Researcher: The target is acyl carrier protein from Cyanidiaceae.

Target sequence: MTLITVARSVARLLRLGKQNSFGFCRRDGVAGSRDWSAEAGSGGSIYLDRNQVLERVLNVVRNFEKVDASKVTPDAHFVKDLALDSLDTVELVMAFEDEFAIEIPDAAAEKILSVADAVEYVANNAHAK

Starting binder: SPVARFAKVERRLMMVVRGPEEEVRRTGSAEAIRDLEISRRRFPEKMARNFRLMMEALARMAQ

Predicted starting complex, target first:
Amino acid sequence: MTLITVARSVARLLRLGKQNSFGFCRRDGVAGSRDWSAEAGSGGSIYLDRNQVLERVLNVVRNFEKVDASKVTPDAHFVKDLALDSLDTVELVMAFEDEFAIEIPDAAAEKILSVADAVEYVANNAHAK
Amino acid sequence: SPVARFAKVERRLMMVVRGPEEEVRRTGSAEAIRDLEISRRRFPEKMARNFRLMMEALARMAQ
Repeated sequence: MTLITVARSVARLLRLGKQNSFGFCRRDGVAGSRDWSAEAGSGGSIYLDRNQVLERVLNVVRNFEKVDASKVTPDAHFVKDLALDSLDTVELVMAFEDEFAIEIPDAAAEKILSVADAVEYVANNAHAK
Repeated sequence: SPVARFAKVERRLMMVVRGPEEEVRRTGSAEAIRDLEISRRRFPEKMARNFRLMMEALARMAQ
């Protein structure tokens, strides 16, 4: 089968996969119902430390396919400085969601064009881990 | 879930391709046509890569 045919077949499989879940209707309740921030002693910030966010973002970008690790800086622009294309930036944002266990809305994902943008978004996200 | 993640990446990749398609339809500019050609060439490669990543993640969940 050609790659185009494979891609379309995968899209059909994804629709079938969505049907098999009672839990998907309620998995969200787990996150919402367990957010009792008052319990864990209130000494620290619920947000990640910005320096740790920066280091984790840099690691994700350096480990991304095609990226020259020596060019990865806190201010590096994904397309202009790291020579990634628009499709690569989508995959990179998905990698950030995986790393920090968050969901980045499409509107915010469109604005993440550099390492600094990613750090700013993640550092201000209370759900980032 | 790996399946849900793949659905999201597919949707986002399709949105990136859709912009140049609409721009070519609206303007027909040479720049938009070139952007569309690049996106159409790379889209199936990105989809195949992400499908493999999904299958690997599912395999790890199964052991």

Modeller: All structures and outcomes here are computed predictions, not measurements.

Researcher: With binder mutations L13->M in helix 1 and R49->K in helix 2, is the variant predicted to be a weaker or stronger partner?

Modeller: Stronger, and it becomes the incumbent. Like leucine, M13 rests against target L87 and V90, but its longer, flexible chain also reaches E91. K49 preserves the salt bridges to target E65 and E91. The extra reach may help, though the mutations arrive together and neither can claim the credit.

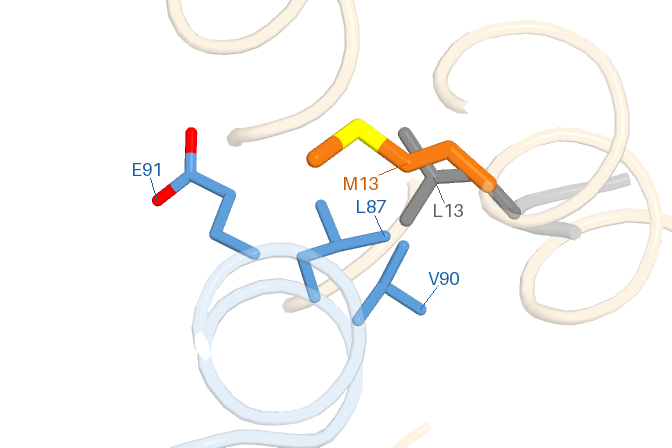
L13->M beside target L87, V90 and E91, with the old side chain gray, the new one orange and target residues blue. The close-ups each come from a single predicted structure, whose polar contacts are dashed; only those that persist from model to model count as bonds in the text.

Researcher: Do V9->L and M15->R, both in helix 1, make a better binder in the model?

Modeller: Yes, and both carry forward. L9 keeps valine's contact with target M94, using a larger hydrophobic group. M15 only grazes target E110, whereas positively charged R15 forms salt bridges with both D106 and E110. Either change could contribute.

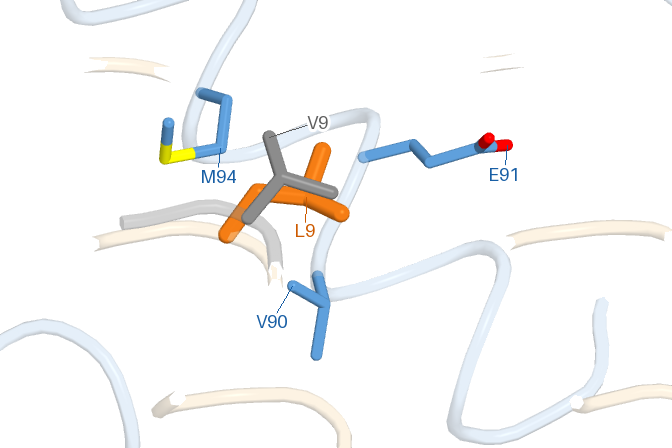
V9->L with target V90, E91 and M94.

Researcher: Do L9->F and V16->T in helix 1 tighten or loosen the modelled complex?

Modeller: They loosen it, so the incumbent stays. F9 spreads from target M94 onto V90 and E91, while binder M13 loses E91. T16 retains target S86 and L87 and adds V90. Despite the added contacts, the ring may crowd M13, or threonine's hydroxyl may suit this greasy patch poorly.

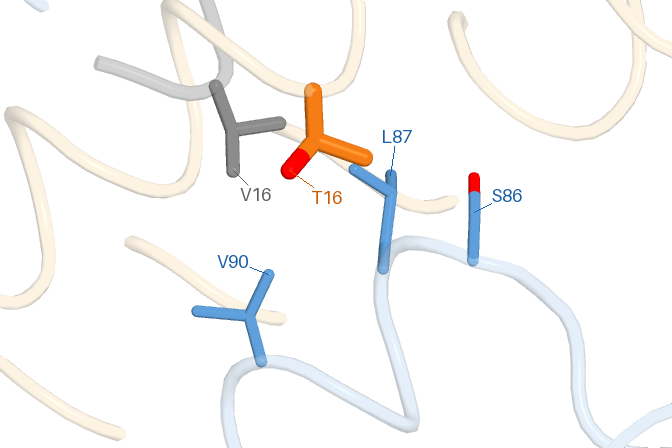
V16->T with target S86, L87 and V90.

Researcher: What happens to predicted affinity with R12->K in helix 1 and F43->W in helix 2?

Modeller: It falls. Binder R12 lies across target V90 and M94, pairs with E97 and D106, and hydrogen-bonds to the I104 backbone. Lysine, lacking arginine's broad, branched head, gives up E97 and I104. W43 turns a faint contact with target L87 into packing against I4 and L87, so the loss at position 12 seems the likelier cause.

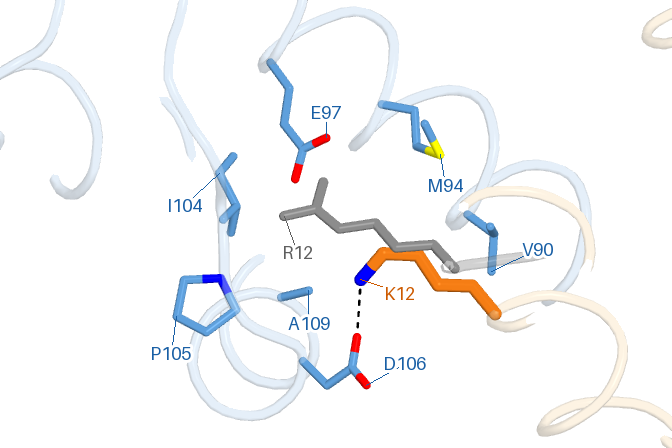
R12->K with target V90, M94, E97, I104 and D106.

Researcher: Is a weaker or stronger partner expected from R15->P in helix 1 with F51->M in helix 2?

Modeller: Weaker. Proline forfeits the salt bridges to target D106 and E110, and it tends to disrupt helices because it lacks a backbone NH. Meanwhile, M51 trades phenylalanine's contact with target V10 for L3 and A7. Both could carry a cost.

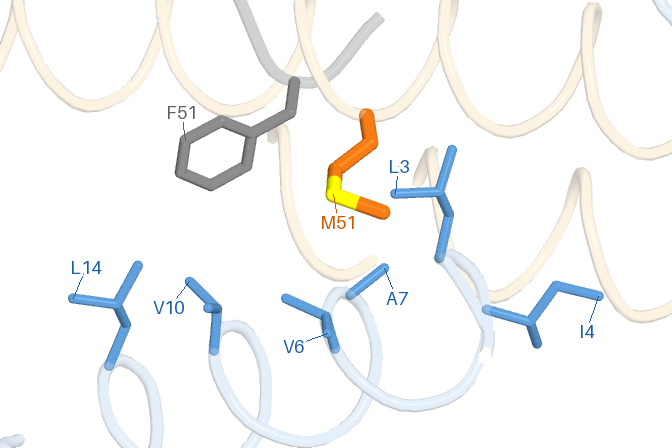
F51->M with target L3, A7 and V10.

Researcher: Do S1->V, at the binder's N-terminus, and K49->M in helix 2 improve predicted binding?

Modeller: No, they make it far worse. Neither residue at position 1 engages the target consistently. K49 pairs with target E65 and E91, which neutral methionine merely brushes. That suggests this acidic spot needs a positive charge, and a similarly long chain is not enough.

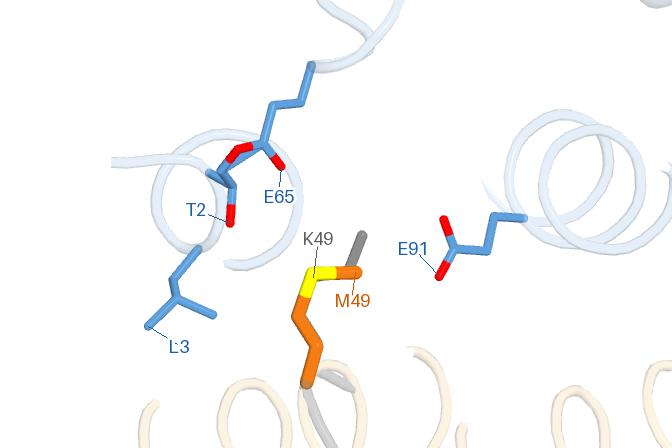
K49->M near target E65 and E91, with the old binder overlaid on the new pose.

Researcher: In the model, do E10->R and V17->S in helix 1 tighten or loosen the complex?

Modeller: They loosen it. R10 loses glutamate's glancing contact with target A11, and S17, like valine, only skims target L87. The binder also repositions, with its V16 leaving target L87. The mutated residues touch so little that their contacts don't explain the result.

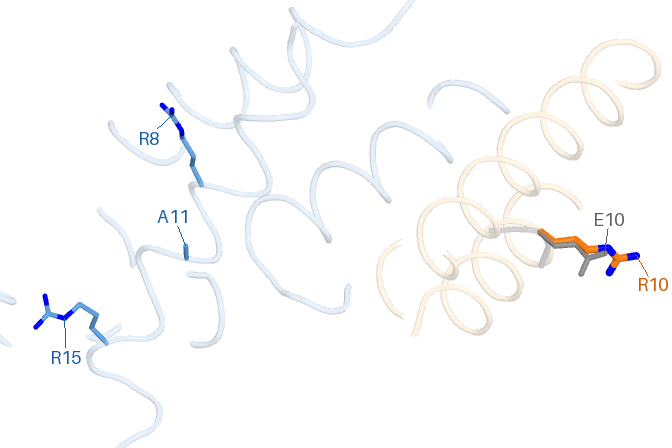
E10->R near target R8, A11 and R15.

Researcher: How does computed affinity respond to R12->L and V17->T in helix 1?

Modeller: It falls sharply. L12 touches target V90 and D106, but cannot supply arginine's salt bridges or backbone hydrogen bond, and it loses M94. T17 remains marginal to target L87. The binder settles differently, with its K8 now bonding to the target I104 backbone. Alongside the lysine variant, this points to a need for arginine at 12, though neither isolates it.

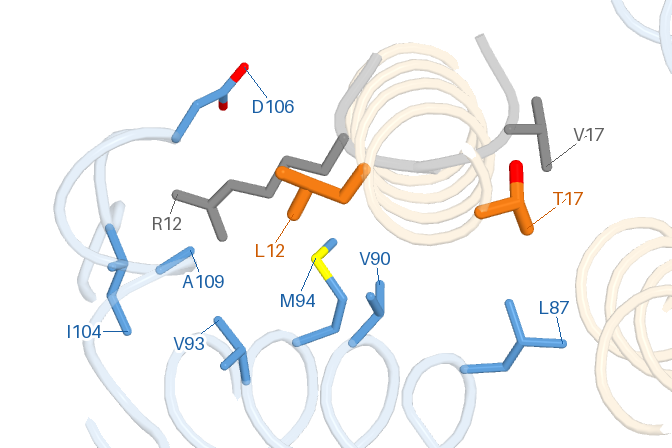
R12->L and V17->T with target L87, V90, M94, I104 and D106.

Researcher: Is M13->V alone, in helix 1, a weaker or stronger partner in the prediction?

Modeller: Much weaker. Valine still meets target L87 and V90 but no longer reaches E91. As the only mutation, it shows that being hydrophobic is insufficient here. Methionine's length probably fills the space better.

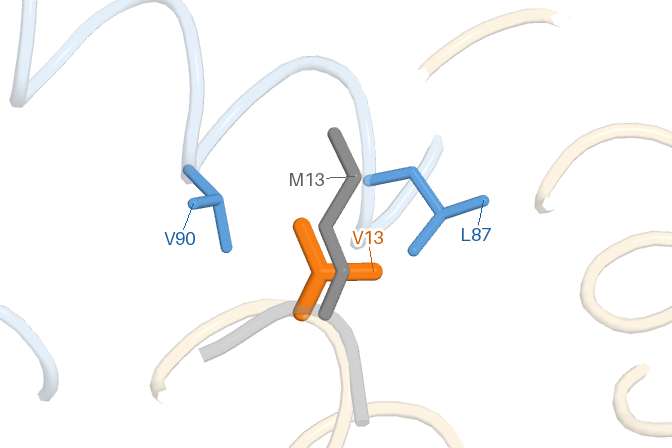
M13->V beside target L87 and V90, with the old binder superimposed on the new pose.

Researcher: Are I38->N and R42->F in helix 2 expected to make a better binder?

Modeller: No, a worse one. N38 loses isoleucine's light touch on target D85. R42 forms salt bridges with target D85 and D88, despite the like charge of nearby K66, whereas F42 hardly meets D85 and L87. Binder K46 also loses its bridge to target E91. Reduced charge pairing is a plausible cause.

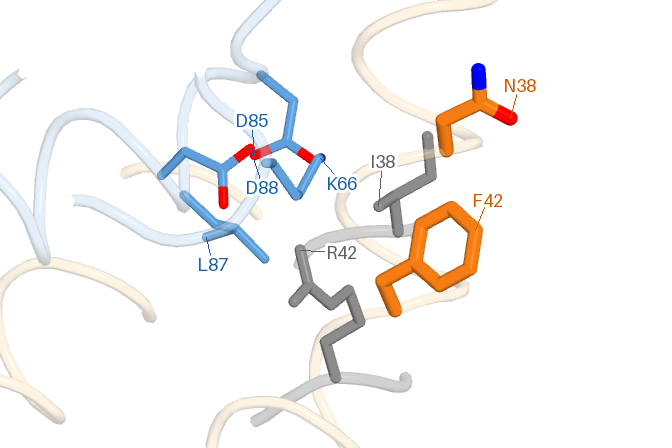
R42->F and I38->N with target K66, D85, L87 and D88.

Researcher: Do R15->K in helix 1 and R40->E in helix 2 tighten or loosen the computed complex?

Modeller: They loosen it. K15 keeps the bridge to target E110 but drops D106. Position 40 has no lasting target contact either way, although reversing its charge makes the binder less positive opposite an acidic surface. Either effect might matter.

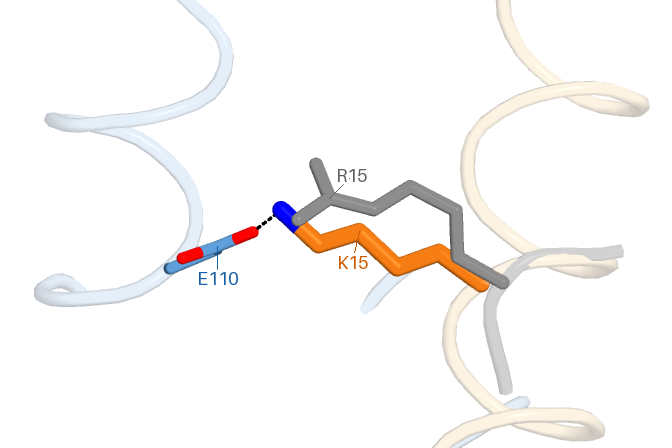
R15->K near target E110, with the old binder laid over the new pose.

Researcher: What does M13->I in helix 1 do to predicted affinity?

Modeller: It lowers it greatly. Isoleucine keeps target L87 and V90 and misses E91, just as valine does. Both branch next to the backbone, which limits how they fit in a helix. The site seems to prefer a long, unbranched chain.

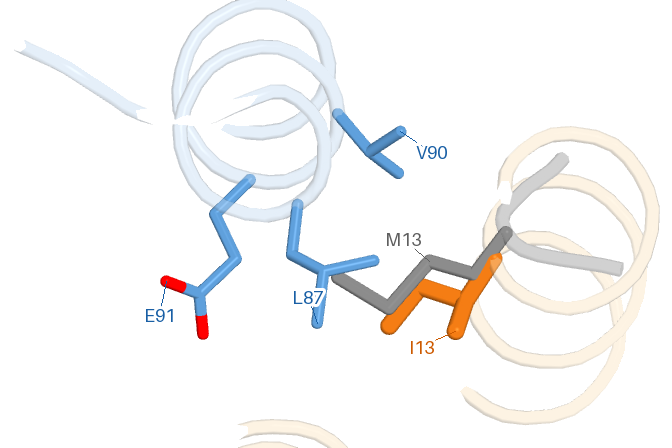
M13->I with target L87, V90 and E91.

Researcher: Does P20->K in helix 1 give a weaker or stronger modelled partner?

Modeller: Stronger, and this is the new incumbent. Proline has no consistent target contact, while lysine hydrogen-bonds to target S86. Elsewhere, binder K46 adds packing against target D88, and binder R42 loses some against D85. The gain belongs to this mutation, though it could come from the bond, the added charge or a helix relieved of proline.

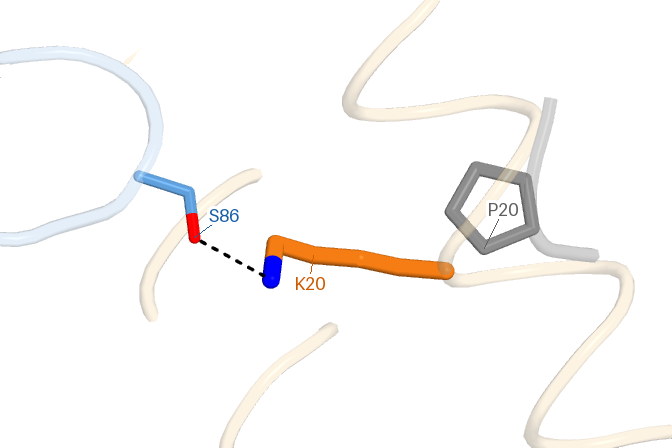
P20->K with target S86.

Researcher: Do F6->L and V16->Y in helix 1 make a better binder by prediction?

Modeller: No, it's about the same, and the incumbent stays. L6 gives up phenylalanine's packing against target V10 and L14, only grazing A7. Y16 retains target S86 and L87 and adds a hydrogen bond to S86. Binder D35 also bonds to that serine, while binder K20 lets go. Gains and losses may cancel.

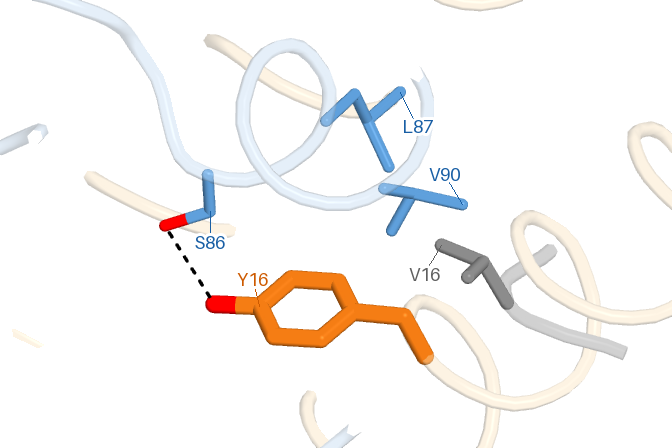
V16->Y with target S86, L87 and V90.

Researcher: Is the modelled complex tighter or looser with K8->S in helix 1 and K46->M in helix 2?

Modeller: Looser. Short S8 loses lysine's bridge to target E97 and most of its contact with M94. M46 still lies against target L87 and E91, but cannot form salt bridges with D88 and E91. Each lysine offers both a carbon chain for packing and a charged tip, and losing the tips probably hurts.

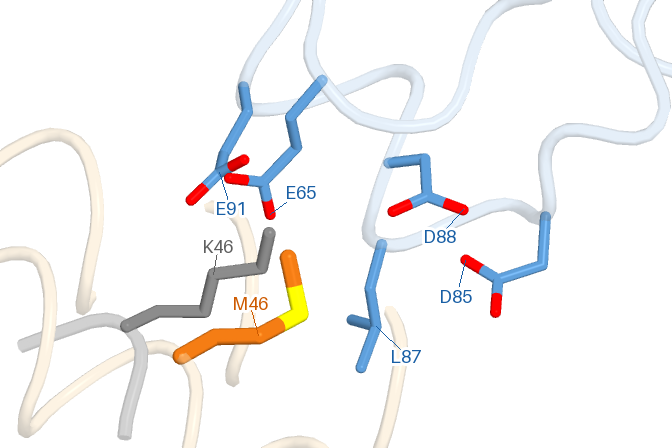
K46->M with target L87, D88 and E91.

Researcher: What happens to expected affinity with R5->K and E10->D in helix 1?

Modeller: It falls, although both charges are conserved. K5 maintains the bridge to target D98 but loses arginine's packing against M94. D10 loses a faint contact with target A7, and the binder sits differently. The lost packing, or aspartate's poorer fit to helices, could be responsible.

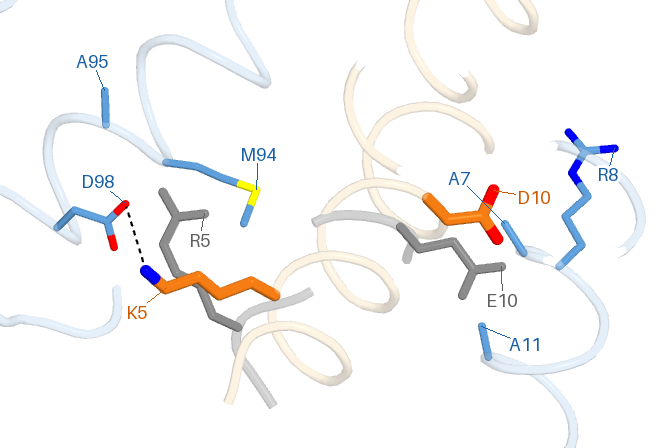
R5->K and E10->D with target A7, M94 and D98.

Researcher: Is P44->N in helix 2 predicted to give a weaker or stronger partner?

Modeller: Apparently neither, so proline stays. Asparagine exchanges contact with target L3 for neighbouring I4, suggesting some tolerance here. Binder K20 also loses its bond to target S86 without an evident penalty, which hints that this bond is not the whole benefit of K20.

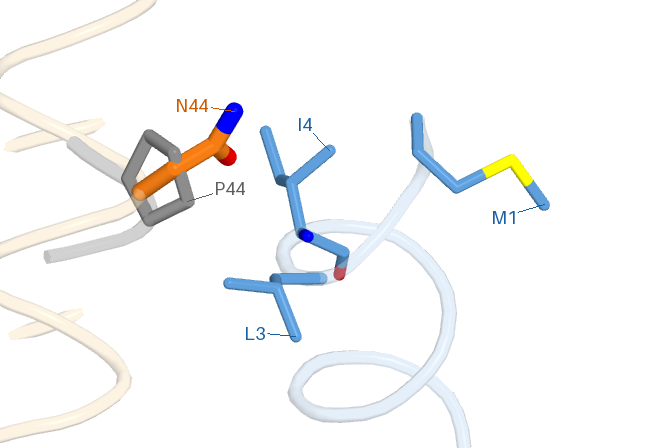
P44->N with target M1, L3 and I4.

Researcher: Do E10->V in helix 1 and K46->R in helix 2 improve the binder in the model?

Modeller: No, they worsen it. The new valine, unlike glutamate, nestles against target V10, but binder F51 loses that same partner. R46 keeps target L87 and the D88 and E91 bridges, and adds a bridge to D85. However, it loses packing against D88 and E91 and approaches positive target K66. Those costs may outweigh the extra bridge.

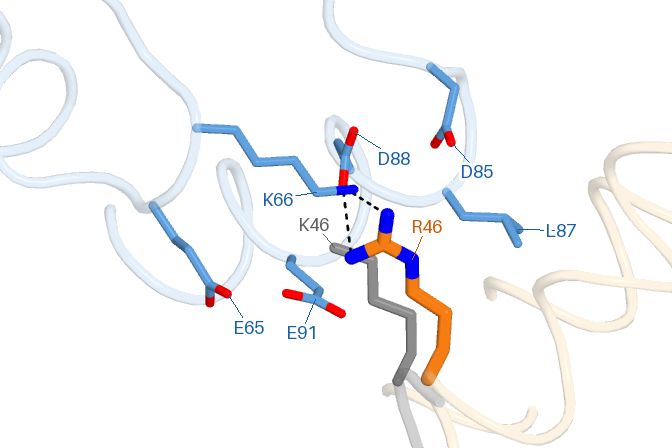
K46->R with target K66, D85, L87, D88 and E91.

Researcher: Do L9->F in helix 1 and K49->R in helix 2 tighten or loosen the predicted complex?

Modeller: They loosen it. R49 makes the same bridges as lysine, to target E65 and E91. F9 again extends beyond target M94 to V90 and E91, and binder M13 again loses E91. The binder also moves, and its R12 leaves target M94. The repetition suggests that the ring displaces useful neighbours, though it never appears as a lone mutation.

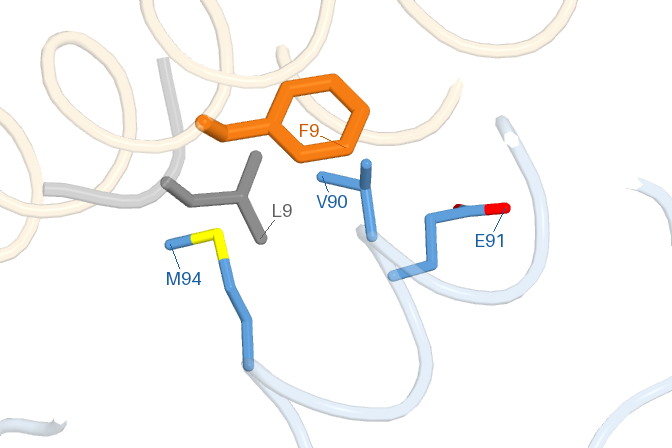
L9->F with target V90, E91 and M94.

Researcher: Which design is best overall?

Modeller: The incumbent carrying V9->L, L13->M, M15->R, P20->K and R49->K. It is predicted to bind far better than the starting design, with a confidently modelled interface.

Final binder: SPVARFAKLERRMMRVVRGKEEEVRRTGSAEAIRDLEISRRRFPEKMAKNFRLMMEALARMAQ

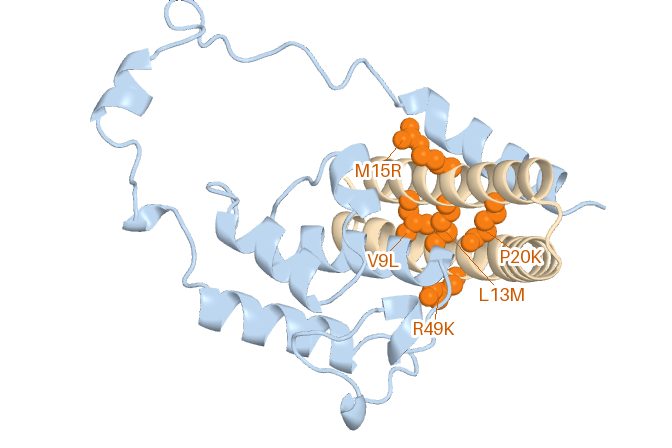
The whole final complex, with the target pale blue, the binder pale orange and side chains that differ from the start as orange spheres.

Researcher: What does this target want from a binder?

Modeller: The predictions favor hydrophobic side chains fitted to target L87, V90 and M94, surrounded by positive charges. At the centre, binder position 13 has the clearest preference, for methionine, with L9 and V16 alongside. Binder F6 and F51 cover a second hydrophobic patch around target V10.

Around the centre, the predictions favor binder R12 for target E97, D106 and the I104 backbone, and binder K49 for target E65 and E91. Binder R5, K8, R15, R42 and K46 meet further acidic residues, and lysine outperforms proline at 20. Most of these charge preferences rest on paired mutations, so they are less certain.

The models argue against valine or isoleucine at 13 and, more tentatively, against phenylalanine at 9, proline at 15 and neutral replacements for the salt-bridging residues. They also caution against treating arginine and lysine as interchangeable, or assuming that an extra contact helps when it displaces a neighbour.